# Changes to a nanobody directed at a Vibrio YdhG-like domain-containing protein

The starting design was a nanobody that sat against a largely helical face of its target, a YdhG-like domain-containing protein from Vibrio, using all three CDRs and part of its framework. All structures and binding effects described here were computed, not measured.

Target sequence: MQYDLDVRSDHKTLFLLIRRILIEDFKLLETRKQRITSYSTPNGGVCHMRTTKSGVDIGFLKGIHMIDTYNKLTGTGKVMRVLSIKDAELKIIIHYLSQAIKISTTTR

Starting nanobody: QVQLQESGGGLVQPGGSLRLSCAASGFTSDHYYEYWVRQAPEKGLEWVSTIRYDGRTTYYKDSVKGRFTVSRDNAKNTLYLQMNSLKPEDAAQYYCAKYDLYLDSSGYITGFKEYRGQGTQVTVSS

Backbone model:
């Protein structure tokens, strides 16, 4: 259901770009849930993603372990951090996605 | 090691067209993204367009969709941006960039490297 909103969003182009990176380049398994779309490896969840009014939000499930090189991560929870994206600045997007994947493969 | 050189900028009237080129040299990954960003005076970098390493998958910022076309010539290792129906708000320094991905034996990304050129100026004057 949330996926159906995301592909009709004003930010669908950005959403679909990031989605392609997650599935085809990072080889993540997509699971579409009622309120969010999740991305995982066999070792467990990596992130989830949805459109917002301003862009696309990616929630990193192990975000506390990520290095926030560009000062773009938000969130005060124990583990999860959020990257809010308005433009497809690939340097930033891939930097954070690559870290999240590496953390997932390293920590099991 | 990888060097990117933009060319094709210049002065054009509103409604005109330009074709930007970005020649790449040096060693590179088979898994990469190439993209165009631009910067107008007193503004930050703005993403314009992306082409995936399959050579066919393209993405555009909404404000340029339908007017700009990104493409590449693999034989020349050159990225292009065809810009039609140019508007004053398109005036900027245009940069090409390449983002290489490195994979391990399991197919997971273990590293990445970004390259960006020096830029080429596009001026649109009434």
């Amino acid at each position: 259901m949330q996926y159906d909103l995301d592909v009709r969003s004003d930010h669908k182009t950005l959403f679909l770009l990031i989605r392609r990176i997650l599935i085809e380049d990072f080889k993540l398994l997509e699971t579409r849930k009622q309120r969010i779309t999740s991305y995982s490896t066999p070792n467990g969840g990596v992130c989830h993603m949805r459109t917002t009014k301003s862009g696309v939000d990616i929630g990193f499930l192990k975000g506390i372990h990520m290095i926030d090189t560009y000062n773009k991560l938000t969130g005060t929870g124990k583990v999860m951090r959020v990257l809010s994206i308005k433009d497809a600045e690939l340097k930033i997007i891939i930097h954070y996605l690559s870290q999240a994947i590496k953390i997932s493969t390293t920590t099991r | 090691q990888v060097q990117l050189q933009e060319s094709g900028g210049g002065l054009v009237q509103p409604g005109g067209s330009l074709r930007l080129s970005c020649a790449a040299s040096g060693f590179t990954s088979d898994h990469y993204y190439e993209y165009w960003v631009r910067q107008a005076p007193e503004k930050g970098l703005e993403w314009v367009s992306t082409i995936r390493y399959d050579g066919r998958t393209t993405y555009y910022k909404d404000s340029v969709k339908g007017r700009f076309t990104v493409s590449r010539d693999n034989a020349k290792n050159t990225l292009y941006l065809q810009m039609n129906s140019l508007k004053p708000e398109d005036a900027a320094q245009y940069y090409c960039a390449k983002y290489d991905l490195y994979l391990d034996s399991s197919g997971y990304i273990t590293g990445f490297k970004e390259y960006r050129g020096q830029g080429t100026q596009v001026t649109v004057s009434s």

Numbering is sequential along each chain, and residues belong to the binder unless marked as the target's. Y33, R52 and Y53 made polar contacts with target D25, while T57 and Y59 met target R20. Y35 rested on target L90, and CDR3 stretched from target K91 and I94 to target F26. Framework residues W47 and K61 reached the target loop at D87 and A88.

1. The binder bearing Y99L was predicted to outperform the starting design by a wide margin. The CDR3 tyrosine had packed against target K91 and I94; leucine kept both and also reached target L90. A smaller aliphatic side chain probably fitted this largely nonpolar helical patch better than the ring. The variant became the running best.

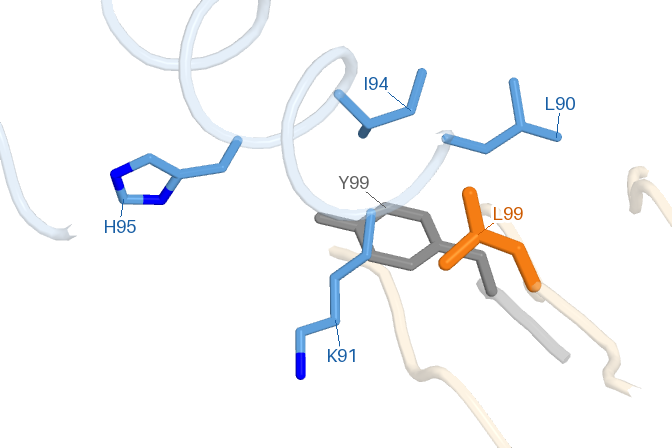
Y99L, with the old side chain in gray, the new one in orange, and target L90, K91, I94 and H95 in blue. The close-ups each come from a single predicted structure, whose polar contacts are dashed; the text counts only contacts that most of the models share.

2. After T57Q, Y59R and G107Q, the modelled interface was far less stable, and the changes were dropped. In CDR2, R59 hydrogen-bonded to the backbone of target T13 but lost the tyrosine's contacts with target L16 and R20. Positions 57 and 107 kept their partners. A positive charge near target R20 may have been unfavorable, although Y59R was not tested alone.

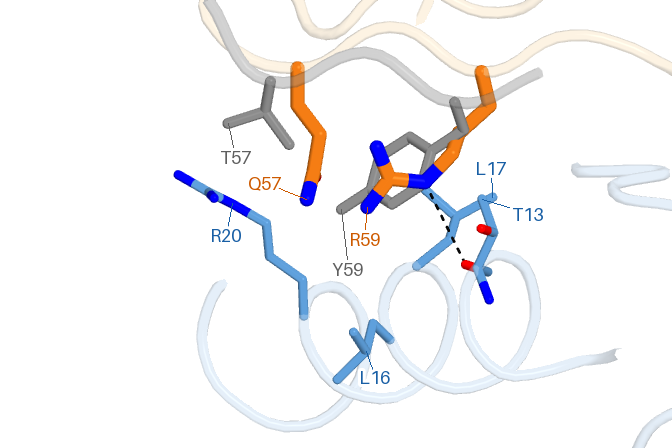
Y59R and T57Q beside target T13, L16, L17 and R20.

3. The I109Y variant looked, in prediction, like a worse binder than the running best and was set aside. In CDR3, isoleucine had lain against target D25 and F26, whereas tyrosine met target F26 and S98. The ring may have been too bulky to settle in the same place.

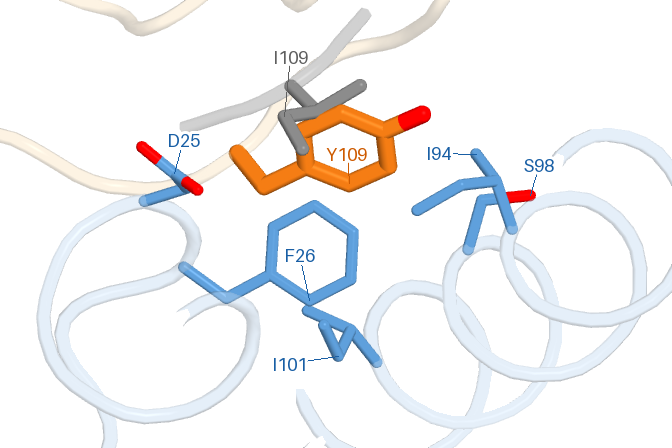
I109Y with target D25, F26 and S98.

4. Under Y108F, the predicted affinity did not move appreciably, so the running best stood. The tyrosine had only grazed target F26 and P42, and phenylalanine leaned on target K27. The hydroxyl at this CDR3 position appeared to matter little.

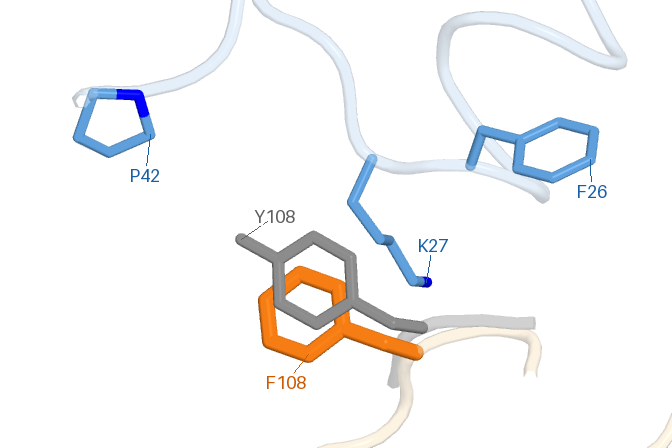
Y108F near target F26, K27 and P42.

5. The binder bearing E114D was computed to perform like the running best and was not adopted. The shorter CDR3 acid still touched target K91 but lost its salt bridge, suggesting that this ion pair contributed little. T57 also replaced Y59 in hydrogen bonding to target R20.

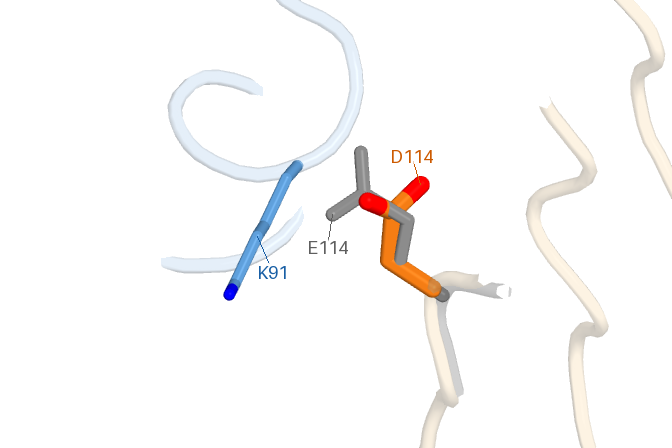
E114D beside target K91.

6. The interface after Y33I, T57Q and Y59Q was predicted to be less stable, and the set was discarded. In CDR1, I33 lost the tyrosine's hydrogen bond to target D25 and only brushed target I21 and L90. Q59 retained just target L17, while Q57 gained a hydrogen bond to target R20. Removing both rings probably cost more than the new contacts returned.

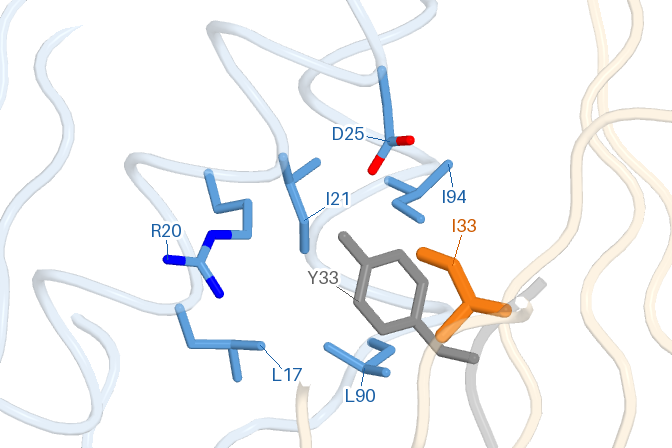
Y33I with target I21, D25, L90 and I94.

7. The variant with Y33H and R52Y looked like a worse binder in the model and was not kept. H33 preserved the hydrogen bond to target D25 but no longer covered target I21. Y52 could not form arginine's salt bridges with target E24 and D25. Either loss may have outweighed a new salt bridge between D54 and target R20.

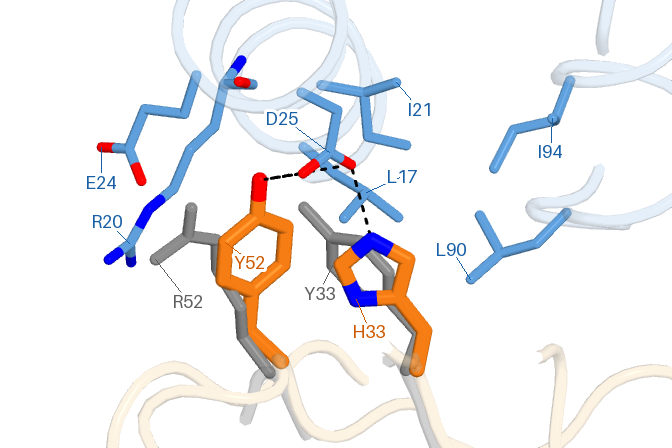
R52Y and Y33H facing target R20, I21, E24, D25 and L90.

8. Under T57E and Y59I, the computed affinity stayed about level, and the running best remained. E57 formed a salt bridge with target R20. I59 lacked the tyrosine's hydrogen bond to that arginine and lay against target T13, L14 and A88. Gains and losses may have cancelled.

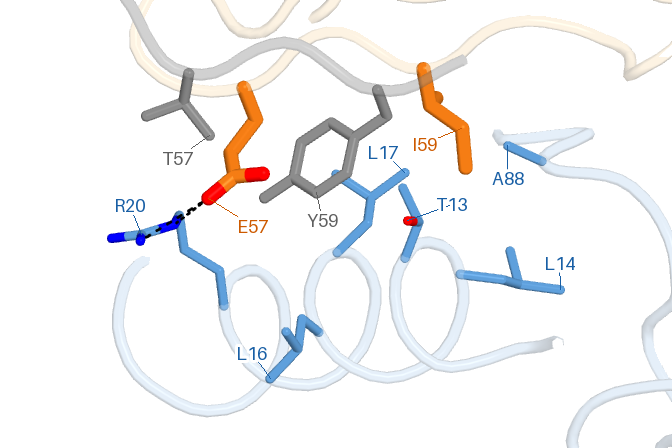
Y59I and T57E among target T13, L14, L17, R20 and A88.

9. The binder bearing Y33E, R52E and Y53R was predicted to underperform the running best by far and was rejected. It could not be placed reliably on the target, so its contacts were unknown. Y33 and R52 had both engaged target D25, and R52 also target E24, which made repulsion between acids a plausible cause.

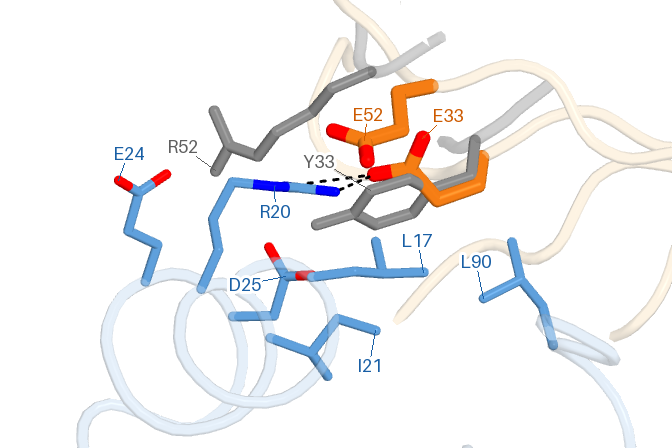
Y33E and R52E with target R20, E24 and D25.

10. After L99M and I109V, the modelled interface was about as stable as before, and neither change was retained. M99 kept target L90 and K91 but lost target I94; V109 kept target F26 but lost target D25. Both positions seemed to tolerate these nonaromatic, hydrophobic replacements.

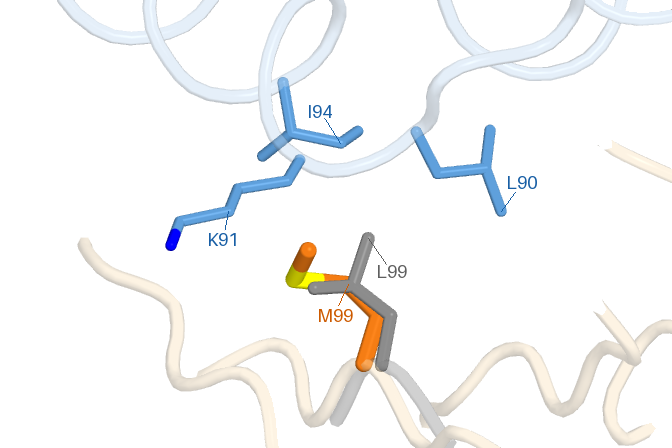
L99M against target L90, K91 and I94.

11. The variant with L99Y and I109W was predicted to be a much worse binder and was dropped. Y99 touched only target K91, giving up target L90 and I94. W109 left target D25 for target S98 and I101 while staying on target F26. The result agreed with steps 1 and 3, where tyrosine was disfavored at each position separately.

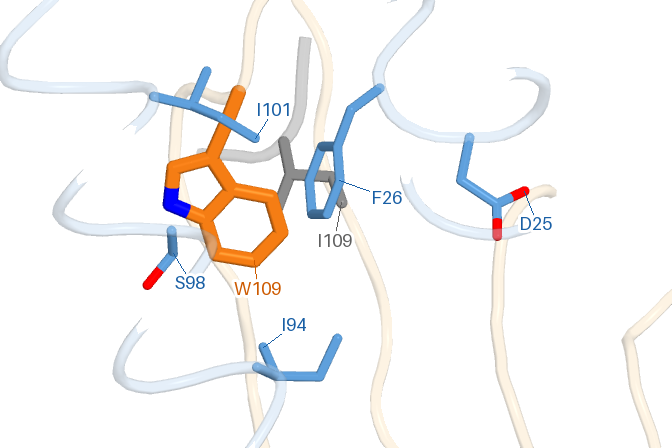
I109W with target D25, F26, S98 and I101.

12. Under Y35W and L99V, the expected affinity moved downward, leaving the running best in place. W35 in CDR1 rested on target L90 as tyrosine had, but V99 lost target L90 and K91, keeping only target I94. Valine may have been too short, though the larger tryptophan could also have contributed.

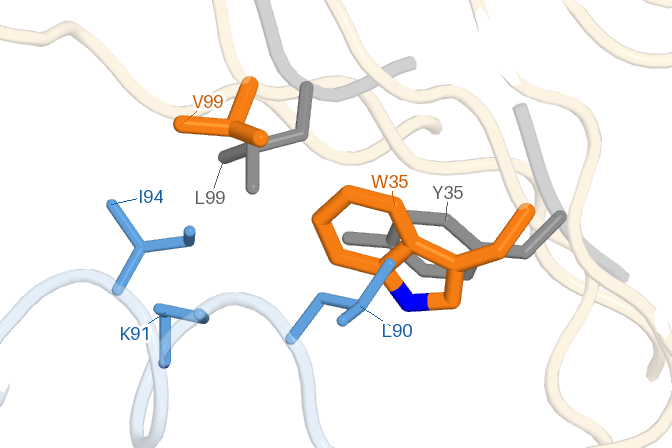
L99V and Y35W beside target L90, K91 and I94.

13. The binder bearing Y53H, T57E and Y108N outperformed the running best in prediction, and all three changes were carried forward. E57 and the unchanged D54 gained salt bridges with target R20, while H53 and N108, like the tyrosines before them, made little or no contact. R52 lost its salt bridge to target E24, and Y59 its hydrogen bond to target R20. The new charge pairing may have helped, but no change was isolated, and T57E had brought no net gain alongside Y59I.

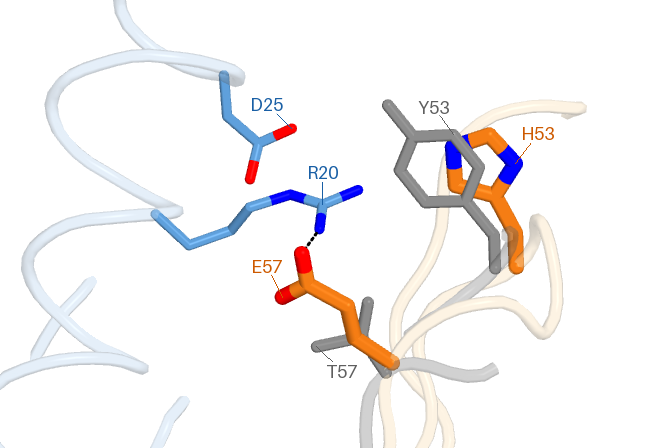
T57E and Y53H near target R20 and D25.

14. The computed interface after F112A was about as stable as before, and phenylalanine stayed. The CDR3 ring had covered target I94 and H95, whereas alanine scarcely reached target I94. The salt bridge from D54 to target R20 also disappeared. The contacts did not explain why these losses were tolerated.

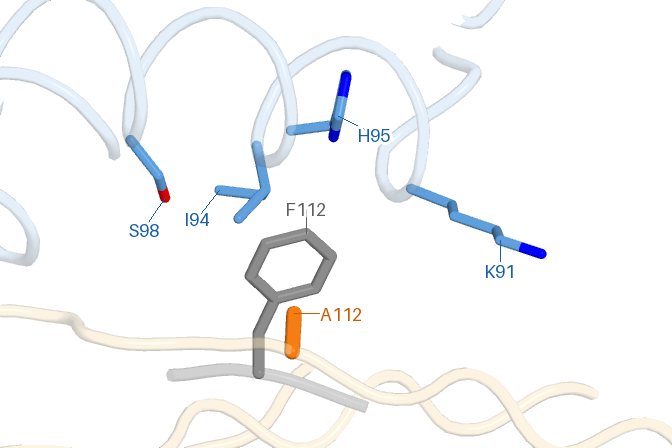
F112A with target K91, I94, H95 and S98.

15. The variant with Y33W, L99Y and I109L looked like a far worse binder in the model and was discarded. W33 kept the hydrogen bond to target D25 but traded target L90 for target L17 and R20. L109 held only target F26. Y99 retained leucine's partners, yet L101 lost target I94 and F112 lost target H95. The ring at 99 may have disturbed CDR3, though its share was not separated.

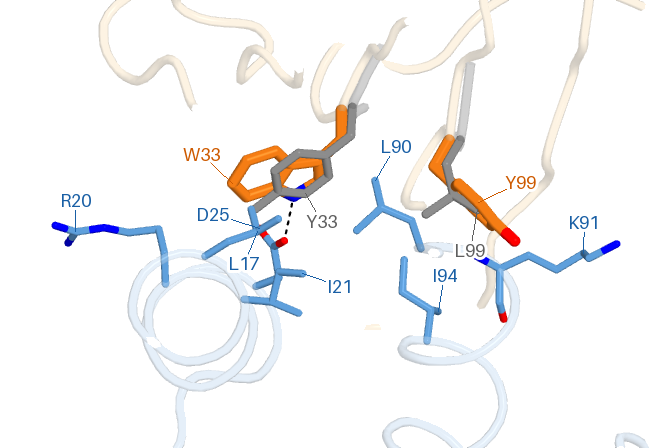
Y33W and L99Y among target L17, R20, D25, L90, K91 and I94.

16. Under L101F and I109M, the predicted affinity fell, and the pair was not kept. F101 touched target D25 and I94, as leucine had. M109 stayed on target F26 but exchanged target D25 for target S98, and L99 lost target K91. Larger or longer side chains may have shifted the packing of CDR3.

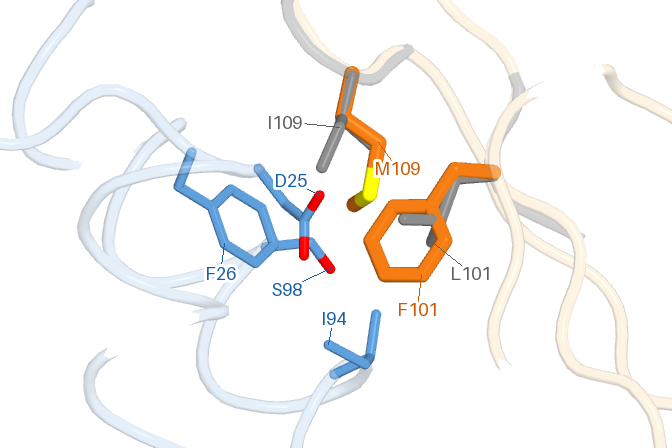
I109M and L101F beside target D25, F26, I94 and S98.

17. The binder bearing R52L and N108S was computed to underperform the running best and was set aside. L52 still lay against target R20 but could not form a salt bridge with target D25, and D54 lost its pairing with target R20. Because position 108 had little contact before or after, removal of the arginine was the likelier cause.

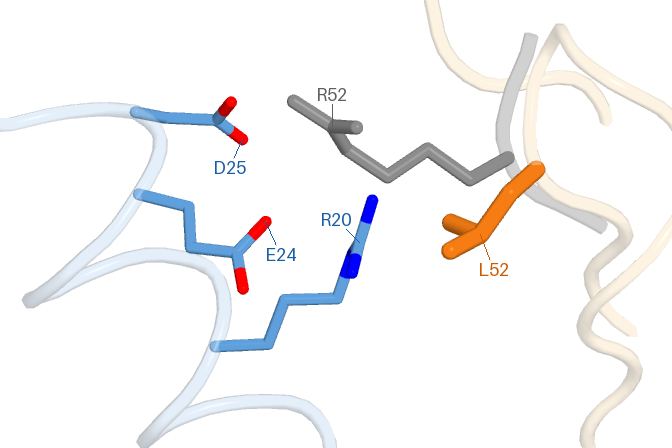
R52L with target R20, E24 and D25.

18. The interface after T50L and E57T was predicted to be more stable, and both changes were kept. In CDR2, T50 had barely reached target L17 and L90, whereas leucine packed against both. The restored T57 replaced the salt bridge to target R20 with a hydrogen bond. Filling a hydrophobic gap plausibly helped, although T50L was not tested alone.

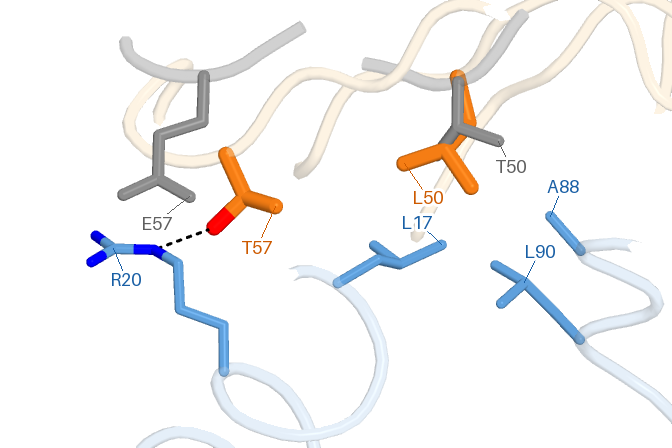
T50L and E57T with target L17, R20, A88 and L90.

The design from step 18 was the best overall and was predicted to bind far better than the start, with a confidently modelled interface. It carried T50L, Y53H, Y99L and Y108N.

Final nanobody: QVQLQESGGGLVQPGGSLRLSCAASGFTSDHYYEYWVRQAPEKGLEWVSLIRHDGRTTYYKDSVKGRFTVSRDNAKNTLYLQMNSLKPEDAAQYYCAKLDLYLDSSGNITGFKEYRGQGTQVTVSS

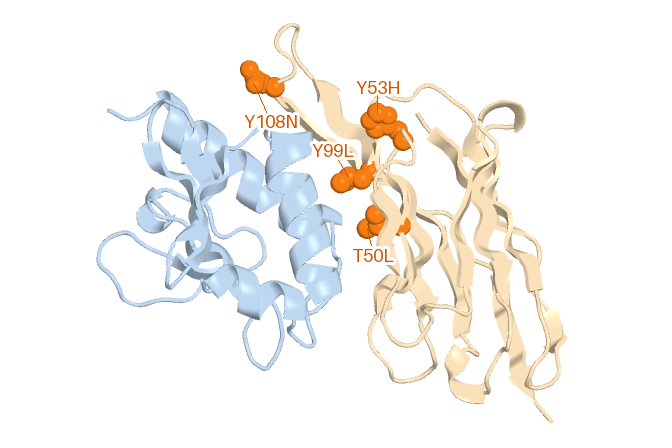
The final complex, with the target in pale blue, the binder in pale orange, and side chains that differ from the start as orange spheres.

The predictions favored aliphatic packing on the target's hydrophobic patch, with polar partners for the charges beside it. Leucine at 99, against target L90, K91 and I94, had the clearest support. Combined changes also pointed to leucine at 50 for target L17 and L90, and to tyrosine at 33 and arginine at 52 for target D25. Isoleucine or valine at 109 suited target F26, threonine or glutamate at 57 suited target R20, and tyrosine or isoleucine served at 59. Positions 108, 112 and 114 tolerated the single changes tried. The predictions disfavored aromatic rings at 99 and 109, along with combinations that removed R52, put arginine or glutamine at 59, or placed acids opposite target E24 and D25.